Designing a minibinder against a YhcG nuclease domain

Greasy side chains stick to one another readily in water, but they make a good interface only when their shapes fit, and any polar group buried among them needs a partner. That is the problem posed by our target, a bacterial YhcG PDDEXK nuclease domain-containing protein, whose site mixes leucines, isoleucines, prolines and phenylalanines with a scattering of polar residues. Every structure and every effect of a sequence change described here is computed by a prediction model, not measured.

The target sequence: MVEREIEQALIQDITKQLLELGTGFAFLENQYHLNVGGDDFYIDLLFYNLNFSCYVVIELKTGEFKPEYAGQLNFYLFAVDGILKPDQDNPSIGPLPCKSKNDLVVEYSLKDLSKPIGVSEYRITIRLPEELEKQLSSIEDIQKRIR

The starting binder, 81 residues long: NKKKEKRKKRKLKELLKEIEFYSKLIEKSEKEIKEIKEEIKKGKNKEELEKELSKAEIRLIVYFIVNGTYRSEFYYVEENE

Predicted complex (target, then binder):
Amino acid sequence: MVEREIEQALIQDITKQLLELGTGFAFLENQYHLNVGGDDFYIDLLFYNLNFSCYVVIELKTGEFKPEYAGQLNFYLFAVDGILKPDQDNPSIGPLPCKSKNDLVVEYSLKDLSKPIGVSEYRITIRLPEELEKQLSSIEDIQKRIR
Amino acid sequence: NKKKEKRKKRKLKELLKEIEFYSKLIEKSEKEIKEIKEEIKKGKNKEELEKELSKAEIRLIVYFIVNGTYRSEFYYVEENE
């Protein structure tokens, strides 16, 4: 009971701050229930992003990245797209707020996943602002990455 | 289809700007958290500093979520458009 009250307070604070940033987030539900083939699953936080016209599936993971987090999140994205998402909306996305000291573990865990998952503390993220600016300071650099 | 490619480039460029902005906020927030943790070790104002740490950690989680959302969209656009 006390642990549940602490979790609810954390979720309320996160939701409040996401809504205040004005980045198009709309809160739908915490502990969103999904029934997949008769089995019950619960998504920590479900948002909708008006700017991207897609659902945003958030799993609150503390500590370091583990490969099973990517698999779990990928499953939830497919389930949301199959059960909840209207055909006209874009595919669901799953930001994963956790850290990793091992970029290869993150890379291998995300390899061949068909759903867009962004790990905020992926090795590229920590150093990426500087390298990305250098590599993508021109439209040509962006164009090369698209090709 | 020059118009379609130009719009994709513009969209990717805008997404990169947001990724960069929130990546900088993440770095700033991580430094803030480190400094608060070091002050807590000194033992002064521990209760007040722990509340401050909790707020900073929540803010960091929010920045991770926003940054990850933009990164997810970037990779989707890059692959599918």

The binder has two main helices, and the second makes most of the contacts. Mutations always refer to the binder, and each is made on the working design, the best one so far.

We begin with I58T/G68P, both in the second helix. Ile58 rests on the target's Leu10, Asp13 and Ile14, while Gly68 only grazes its Pro95, Gly118 and Ser120. If these mutations were made, binding would probably be severely compromised. The model cannot place this binder reliably, so there are no new contacts to read. Proline disrupts helices and threonine offers less greasy surface than isoleucine, so either could be responsible. Both are dropped.

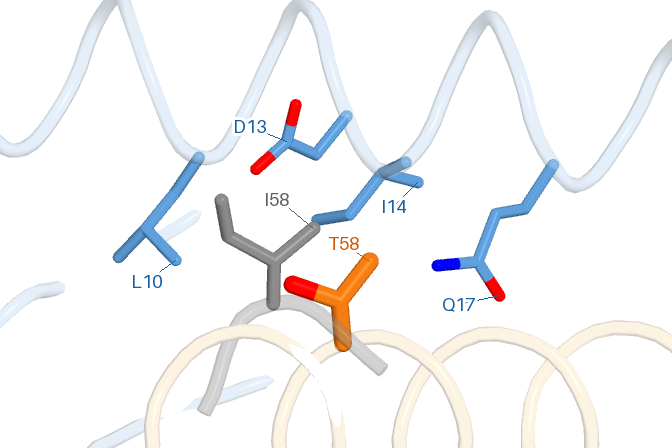
I58T beside the target's Leu10, Asp13, Ile14 and Gln17, with the old side chain gray, the new one orange and target residues blue. In every panel, a dashed line is a polar contact in that particular model; the text follows the consensus of the predictions, so the two can differ.

G68F replaces the same glycine, which has no side chain to offer the target strands nearby. Judged against the working design, this variant's predicted hold is firmer. Phe68 lies against the target's Ile93, Gly94, Pro95, Ile117 and Gly118. Glycines leave room on a strand's surface, and the ring probably fills it. The binder resettles, giving up hydrogen bonds to the target's Ser120 and Gly118 but adding nonpolar contacts through its own Ile61, Phe64 and Ile65. G68F joins the working design.

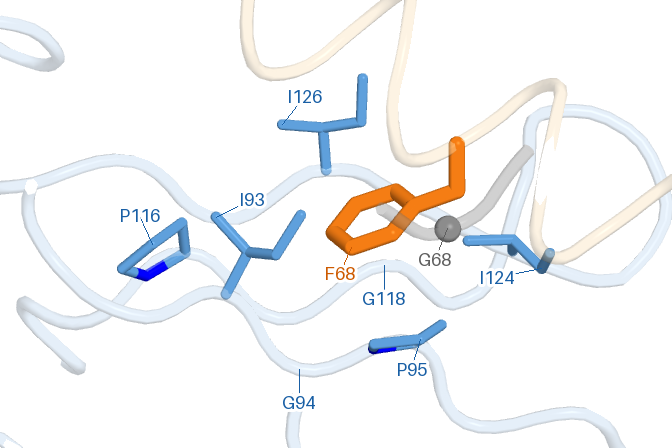
G68F among the target's Ile93, Gly94, Pro95, Pro116 and Gly118.

Next is S54L, earlier in the second helix, where serine brushes the target's Leu10. Compared with the working design, it shows essentially no change in predicted affinity. Leucine also only skims Leu10, so the extra hydrocarbon seems to find little to cover. Serine stays.

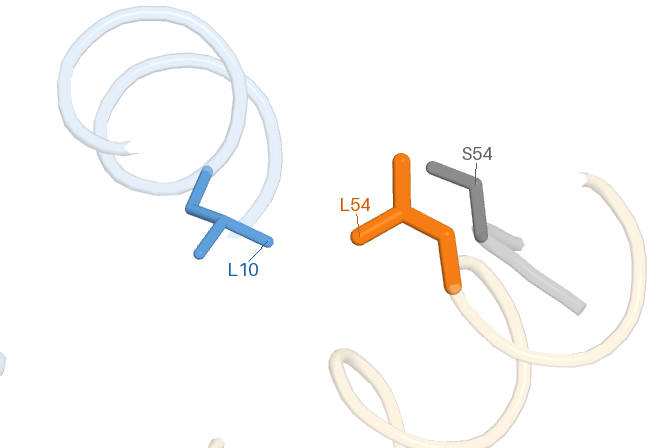
S54L next to the target's Leu10.

V66A trims a valine that leans on the target's Thr23. Given this mutation, the model expects binding that is about unaltered. Alanine makes only glancing contact with the target's Leu21 and Phe25, and the binder moves, losing some contact with the target's Phe52 while gaining some elsewhere. Val66 appears dispensable, but with nothing gained it remains.

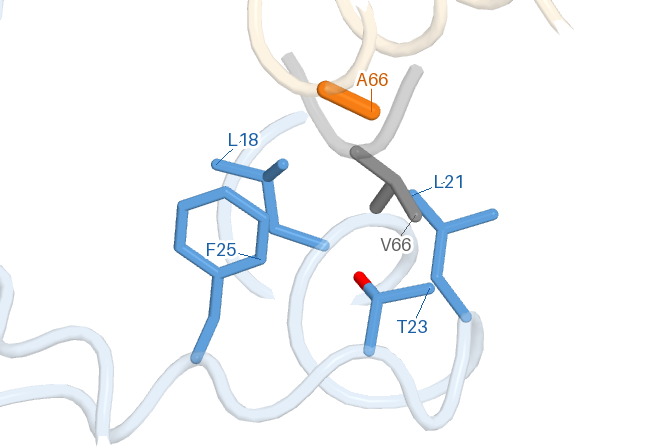
V66A near the target's Leu18, Leu21, Thr23 and Phe25.

E30K/R71H alters both helices. Glu30, in the first, has no lasting partner in the working design, and Arg71 just reaches the target's Ile126. For this variant, binding probably persists unchanged. Lys30 finds no partner either, while His71 meets the target's Leu128. Both positions may be too peripheral to matter much, and neither mutation is kept.

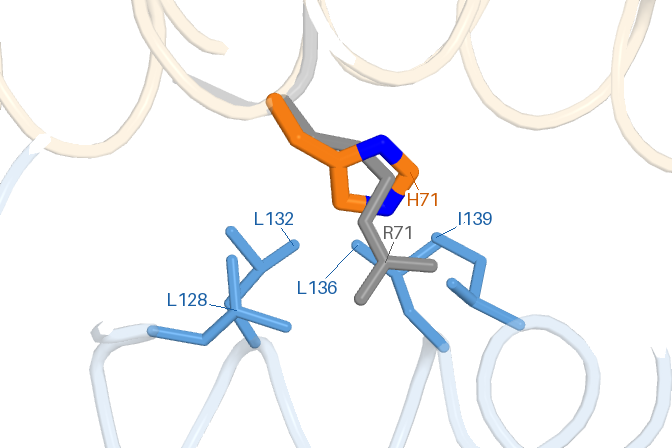
R71H near the target's Leu128, Leu132, Leu136 and Ile139, with the old binder overlaid on the new pose.

With F64H we test a ring that covers the target's Pro95, Pro97, Gly118 and Ser120. The result is predicted to bind about as tightly as the working design. Of those partners, histidine keeps only Ser120, and the binder's Ile65 leaves the target's Phe25. The contacts do not explain why these losses cost so little. Phe64 stays.

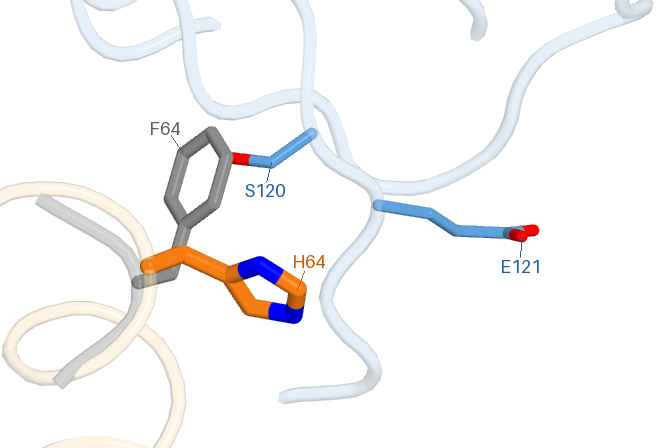
F64H by the target's Ser120 and Glu121, with the old binder overlaid on the new pose.

E73L/Y75F makes the far end of the second helix greasier. Glu73 lies against the target's Phe52, and Tyr75 has no consistent contact. If this pair were introduced, binding would probably be compromised. Leu73 reaches the target's Phe52, Cys54, Asn90 and Ile93, while Phe75 remains unengaged. More contact is evidently no guarantee of a better fit, though we cannot tell which mutation does the harm. The pair is discarded.

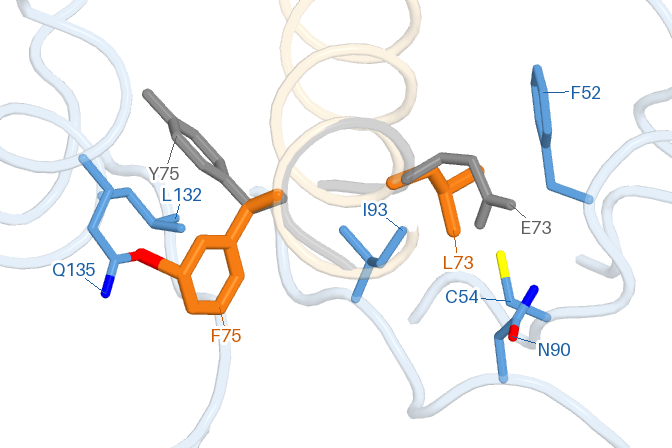
E73L/Y75F with the target's Phe52, Cys54, Asn90 and Ile93, the old binder overlaid on the new pose.

V62E changes a valine nestled against Ile14, Gln17, Leu18 and Leu21 on the target's helix. Set against the working design, its modelled grip is looser. Glutamate retains only Gln17, and the binder shifts. A carboxylate is costly to strip of water, and this mostly hydrocarbon patch likely offers nothing in return. Valine is retained.

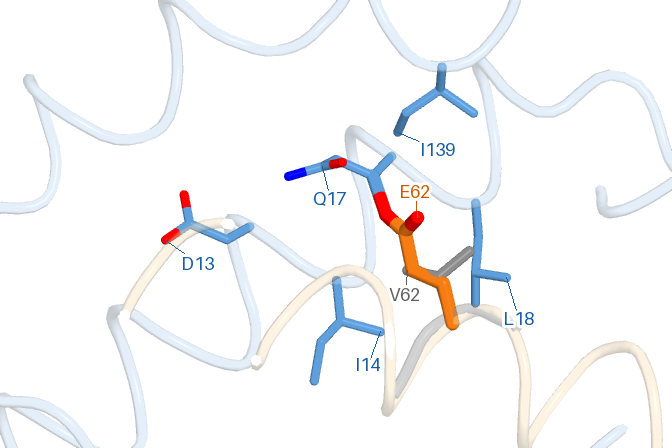
V62E facing the target's Asp13, Ile14, Gln17 and Leu18, with the old binder overlaid on the new pose.

F64E/S72V takes on the ring over the target's Pro95, Pro97, Gly118 and Ser120, along with a serine touching its Ile93. Relative to the working design, this binder shows a predicted loss of affinity. Glu64 hydrogen-bonds to the target's Ser120 and touches Ile126, while Val72 meets its Phe52, Ile93 and Pro116. Histidine also left the prolines without penalty, so the new charge or the valine, a poor helix former, seems the likelier cause. Neither is adopted.

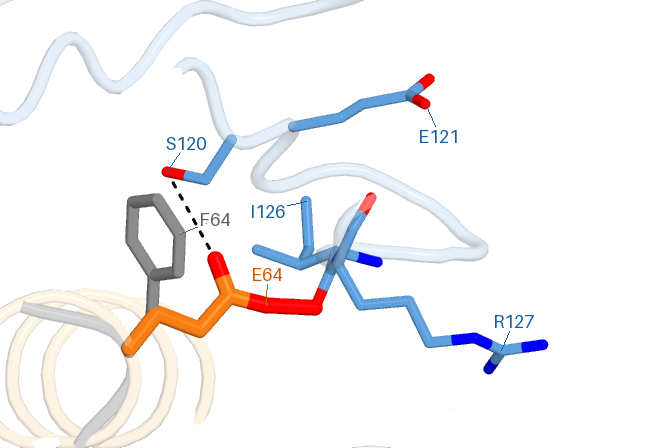
F64E near the target's Ser120, Glu121, Ile126 and Arg127, with the old binder overlaid on the new pose.

S72A/E73F swaps neighbors that touch the target's Ile93 and Phe52, respectively. With these mutations, the model expects diminished binding. Ala72 keeps Ile93, and Phe73 keeps Phe52 while adding the target's Asn90, so the contacts show no obvious fault. As with E73L/Y75F, a greasy residue replaces Glu73, hinting that this spot prefers a polar one, though neither design isolates it. The working design stands.

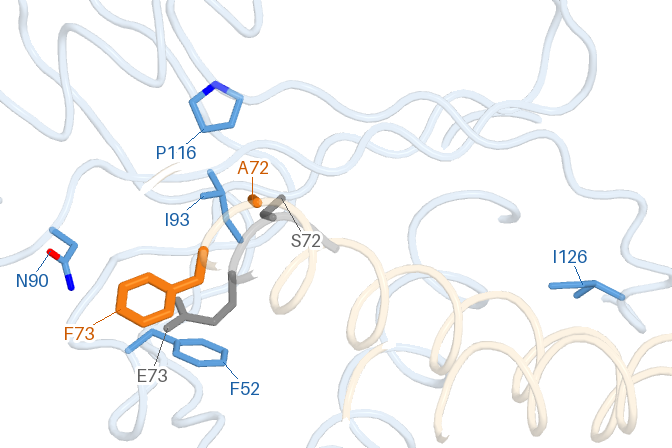
S72A/E73F beside the target's Phe52, Asn90, Ile93 and Pro116.

S54Y/V62A enlarges one side chain and shrinks another along the target's helix. Ser54 grazes the target's Leu10, and Val62 sits against its Ile14, Gln17, Leu18 and Leu21. For this variant, binding probably improves. Tyr54 lies across Leu10 and Asp13 and hydrogen-bonds to the latter, while Ala62 keeps Gln17 and Leu18. Tyrosine offers reach and a hydroxyl that leucine lacked, and alanine may let the helices settle together without burying a charge. The credit cannot be divided, and both enter the working design.

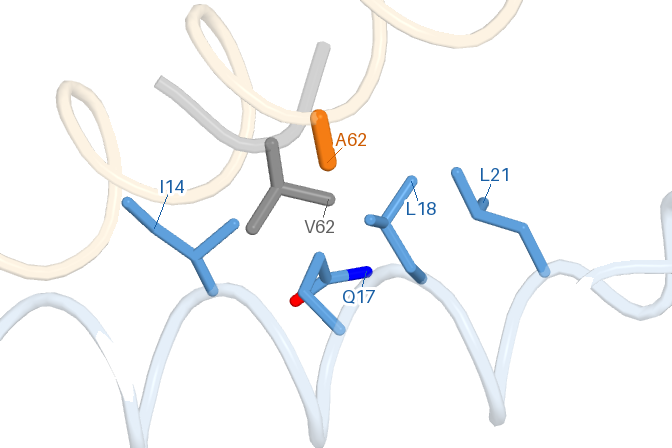
V62A opposite the target's Ile14, Gln17, Leu18 and Leu21.

K51E reverses the charge of a second-helix residue with no regular target partner. The resulting binder is expected to hold about as tightly as the working design. Glu51 is equally unattached, presumably facing water, and new contacts between the binder's first helix and the target's Ile146 bring no evident benefit. Lysine stays.

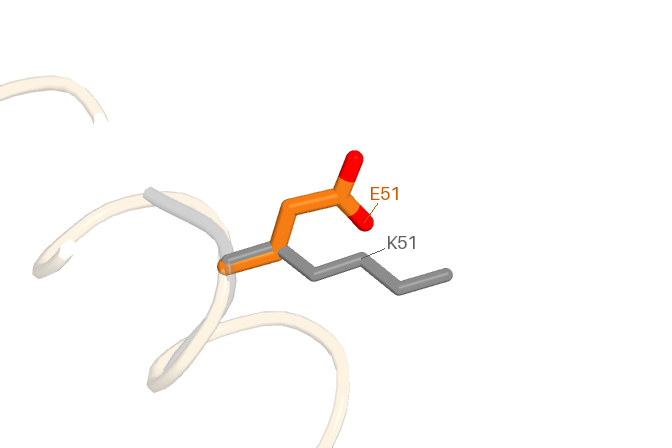
K51E, with the old binder overlaid on the new pose and no target residue close enough to draw.

K46R exchanges one positive side chain for another near the start of the second helix, where lysine stands clear of the target. If it were made, binding would probably be untouched. Arginine stands clear too. Elsewhere, the binder's Glu73 gains a hydrogen bond to the target's Asn90, and its Phe64 slips off the target's Pro97. The mutation seems too remote to matter and is left behind.

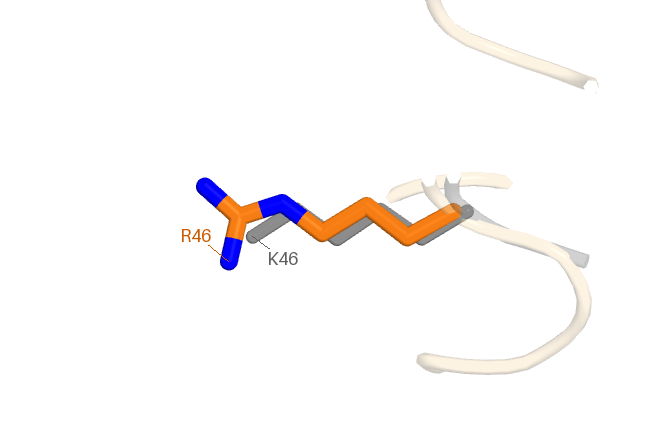
K46R, with the old binder overlaid on the new pose and no target residue within drawing range.

E57D/E73D shortens two acids. Glu57 has no persistent contact, and Glu73 rests on the target's Phe52. Judged against the working design, the predicted hold is neither firmer nor looser. Asp57 hydrogen-bonds to the backbone of the target's Arg123 and Ile124, and Asp73 keeps Phe52, but the binder's Tyr76 loses its hydrogen bond to the target's Asn90. Gains and losses may cancel, and both glutamates remain.

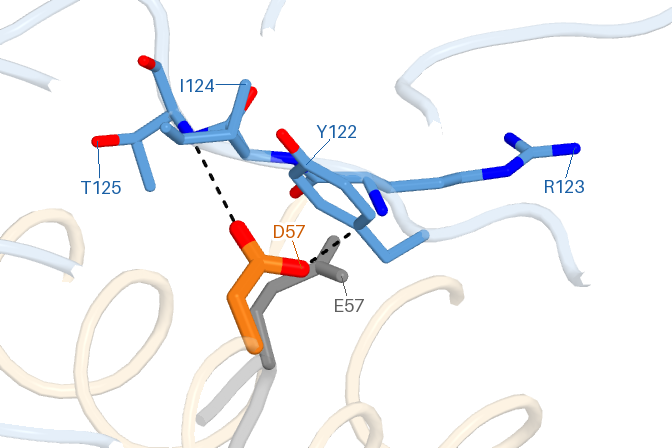
E57D alongside the target's Tyr122, Arg123, Ile124 and Thr125.

K11R/E50L changes one residue in each helix, neither in steady touch with the target. In comparison to the working design, the model finds no real change in affinity. Arg11 remains free, while Leu50 finds the target's Leu132. That contact lies outside the main site and may be too exposed to help. We keep neither.

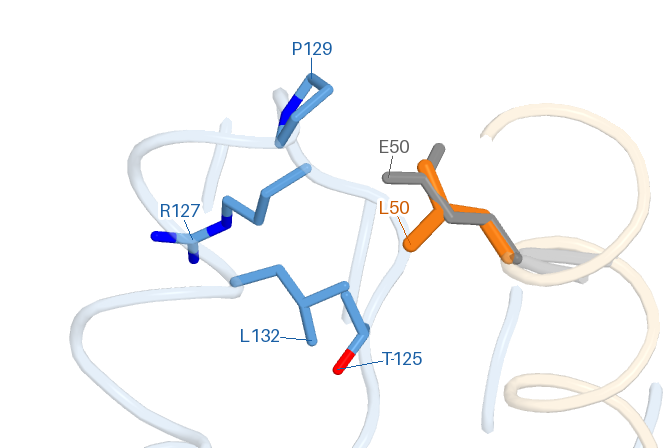
E50L near the target's Thr125, Arg127, Pro129 and Leu132, with the old binder overlaid on the new pose.

I65Y sits at the center of the interface, where the binder's isoleucine meets the target's Leu18, Phe25, Ile58 and Pro95. Given this mutation, the model expects greatly diminished binding. Tyrosine adds the target's Ile14 and Pro97 but loses Phe25. As the binder moves, its Ile61 leaves the target's Pro97, and its Phe64 leaves both prolines. The long, polar-tipped ring probably fits this greasy hollow badly and displaces its neighbors. Ile65 stays.

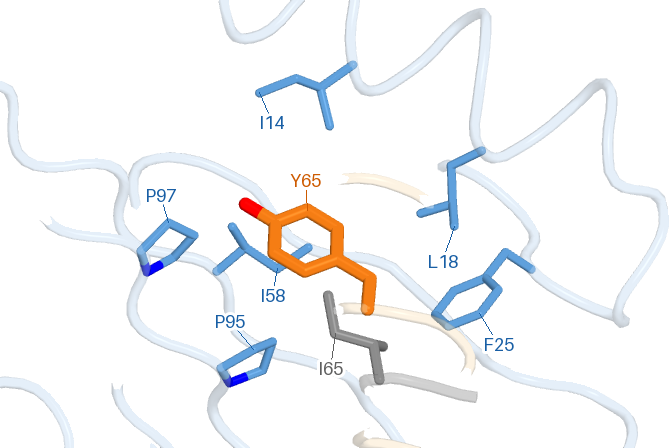
I65Y among the target's Ile14, Leu18, Phe25, Ile58, Pro95 and Pro97.

Y54R/I58L returns to the target's helix. The binder's Tyr54 covers Leu10 and hydrogen-bonds to Asp13 there, and its Ile58 touches Asp13, Ile14 and Gln17. For this variant, binding probably deteriorates. Arg54 only skims the target's Ala9, Leu10 and Asp13, forming no salt bridge despite the opposite charge. Leu58 loses Gln17, and the binder's Ala62 parts from the target's Leu18. Either mutation could loosen the fit between the helices, and both are dropped.

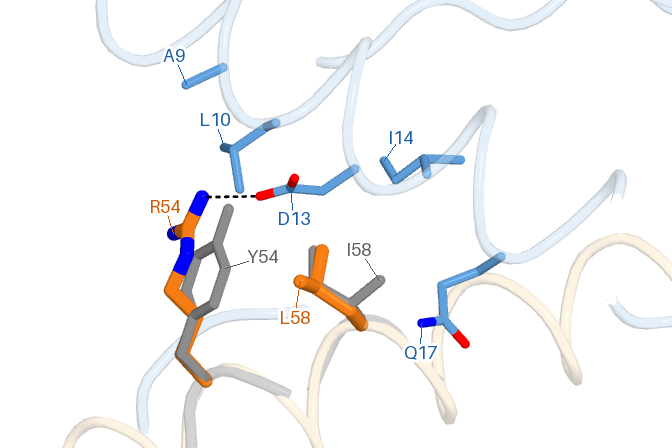
Y54R/I58L against the target's Ala9, Leu10, Asp13, Ile14 and Gln17, with the old binder overlaid on the new pose.

The best design overall carries S54Y/V62A/G68F. It is predicted to bind far better than the starting binder, and the model is confident of its interface.

The final sequence: NKKKEKRKKRKLKELLKEIEFYSKLIEKSEKEIKEIKEEIKKGKNKEELEKELYKAEIRLIAYFIVNFTYRSEFYYVEENE

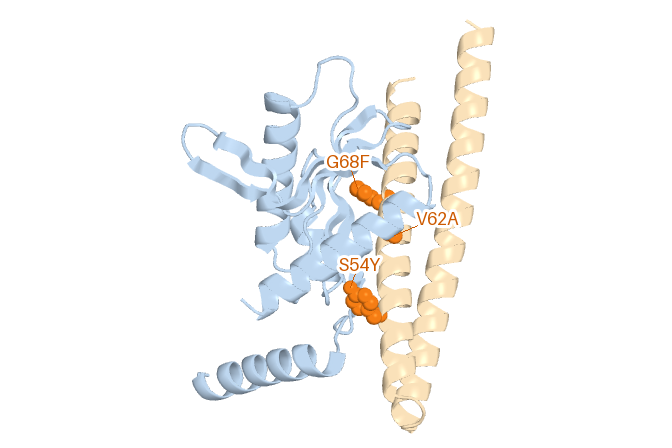
The whole final complex, with the target pale blue, the binder pale orange and the side chains that differ from the start shown as orange spheres.

For this target, the predictions favor one helix presenting well-fitted, mostly nonpolar side chains. At its center, they favor Ile65 in the hollow formed by the target's Leu18, Phe25, Ile58 and Pro95, and an aromatic ring at binder position 68 over the target's Gly94, Pro95 and Gly118. Along the target's helix, the preferred combination is Tyr54 reaching its Asp13, Ile58 against its Ile14, and a small, uncharged residue at 62. The binder's Ile61, Phe64 and Thr69 extend the contact, though position 64 also accepts histidine.

The predictions argue most directly against tyrosine at 65 and glutamate at 62. On weaker evidence from paired mutations, they discourage proline within the binding helix and suggest keeping serine at 72 and an acid at 73. Charge changes away from the site and extra contacts around its rim bring no predicted gain.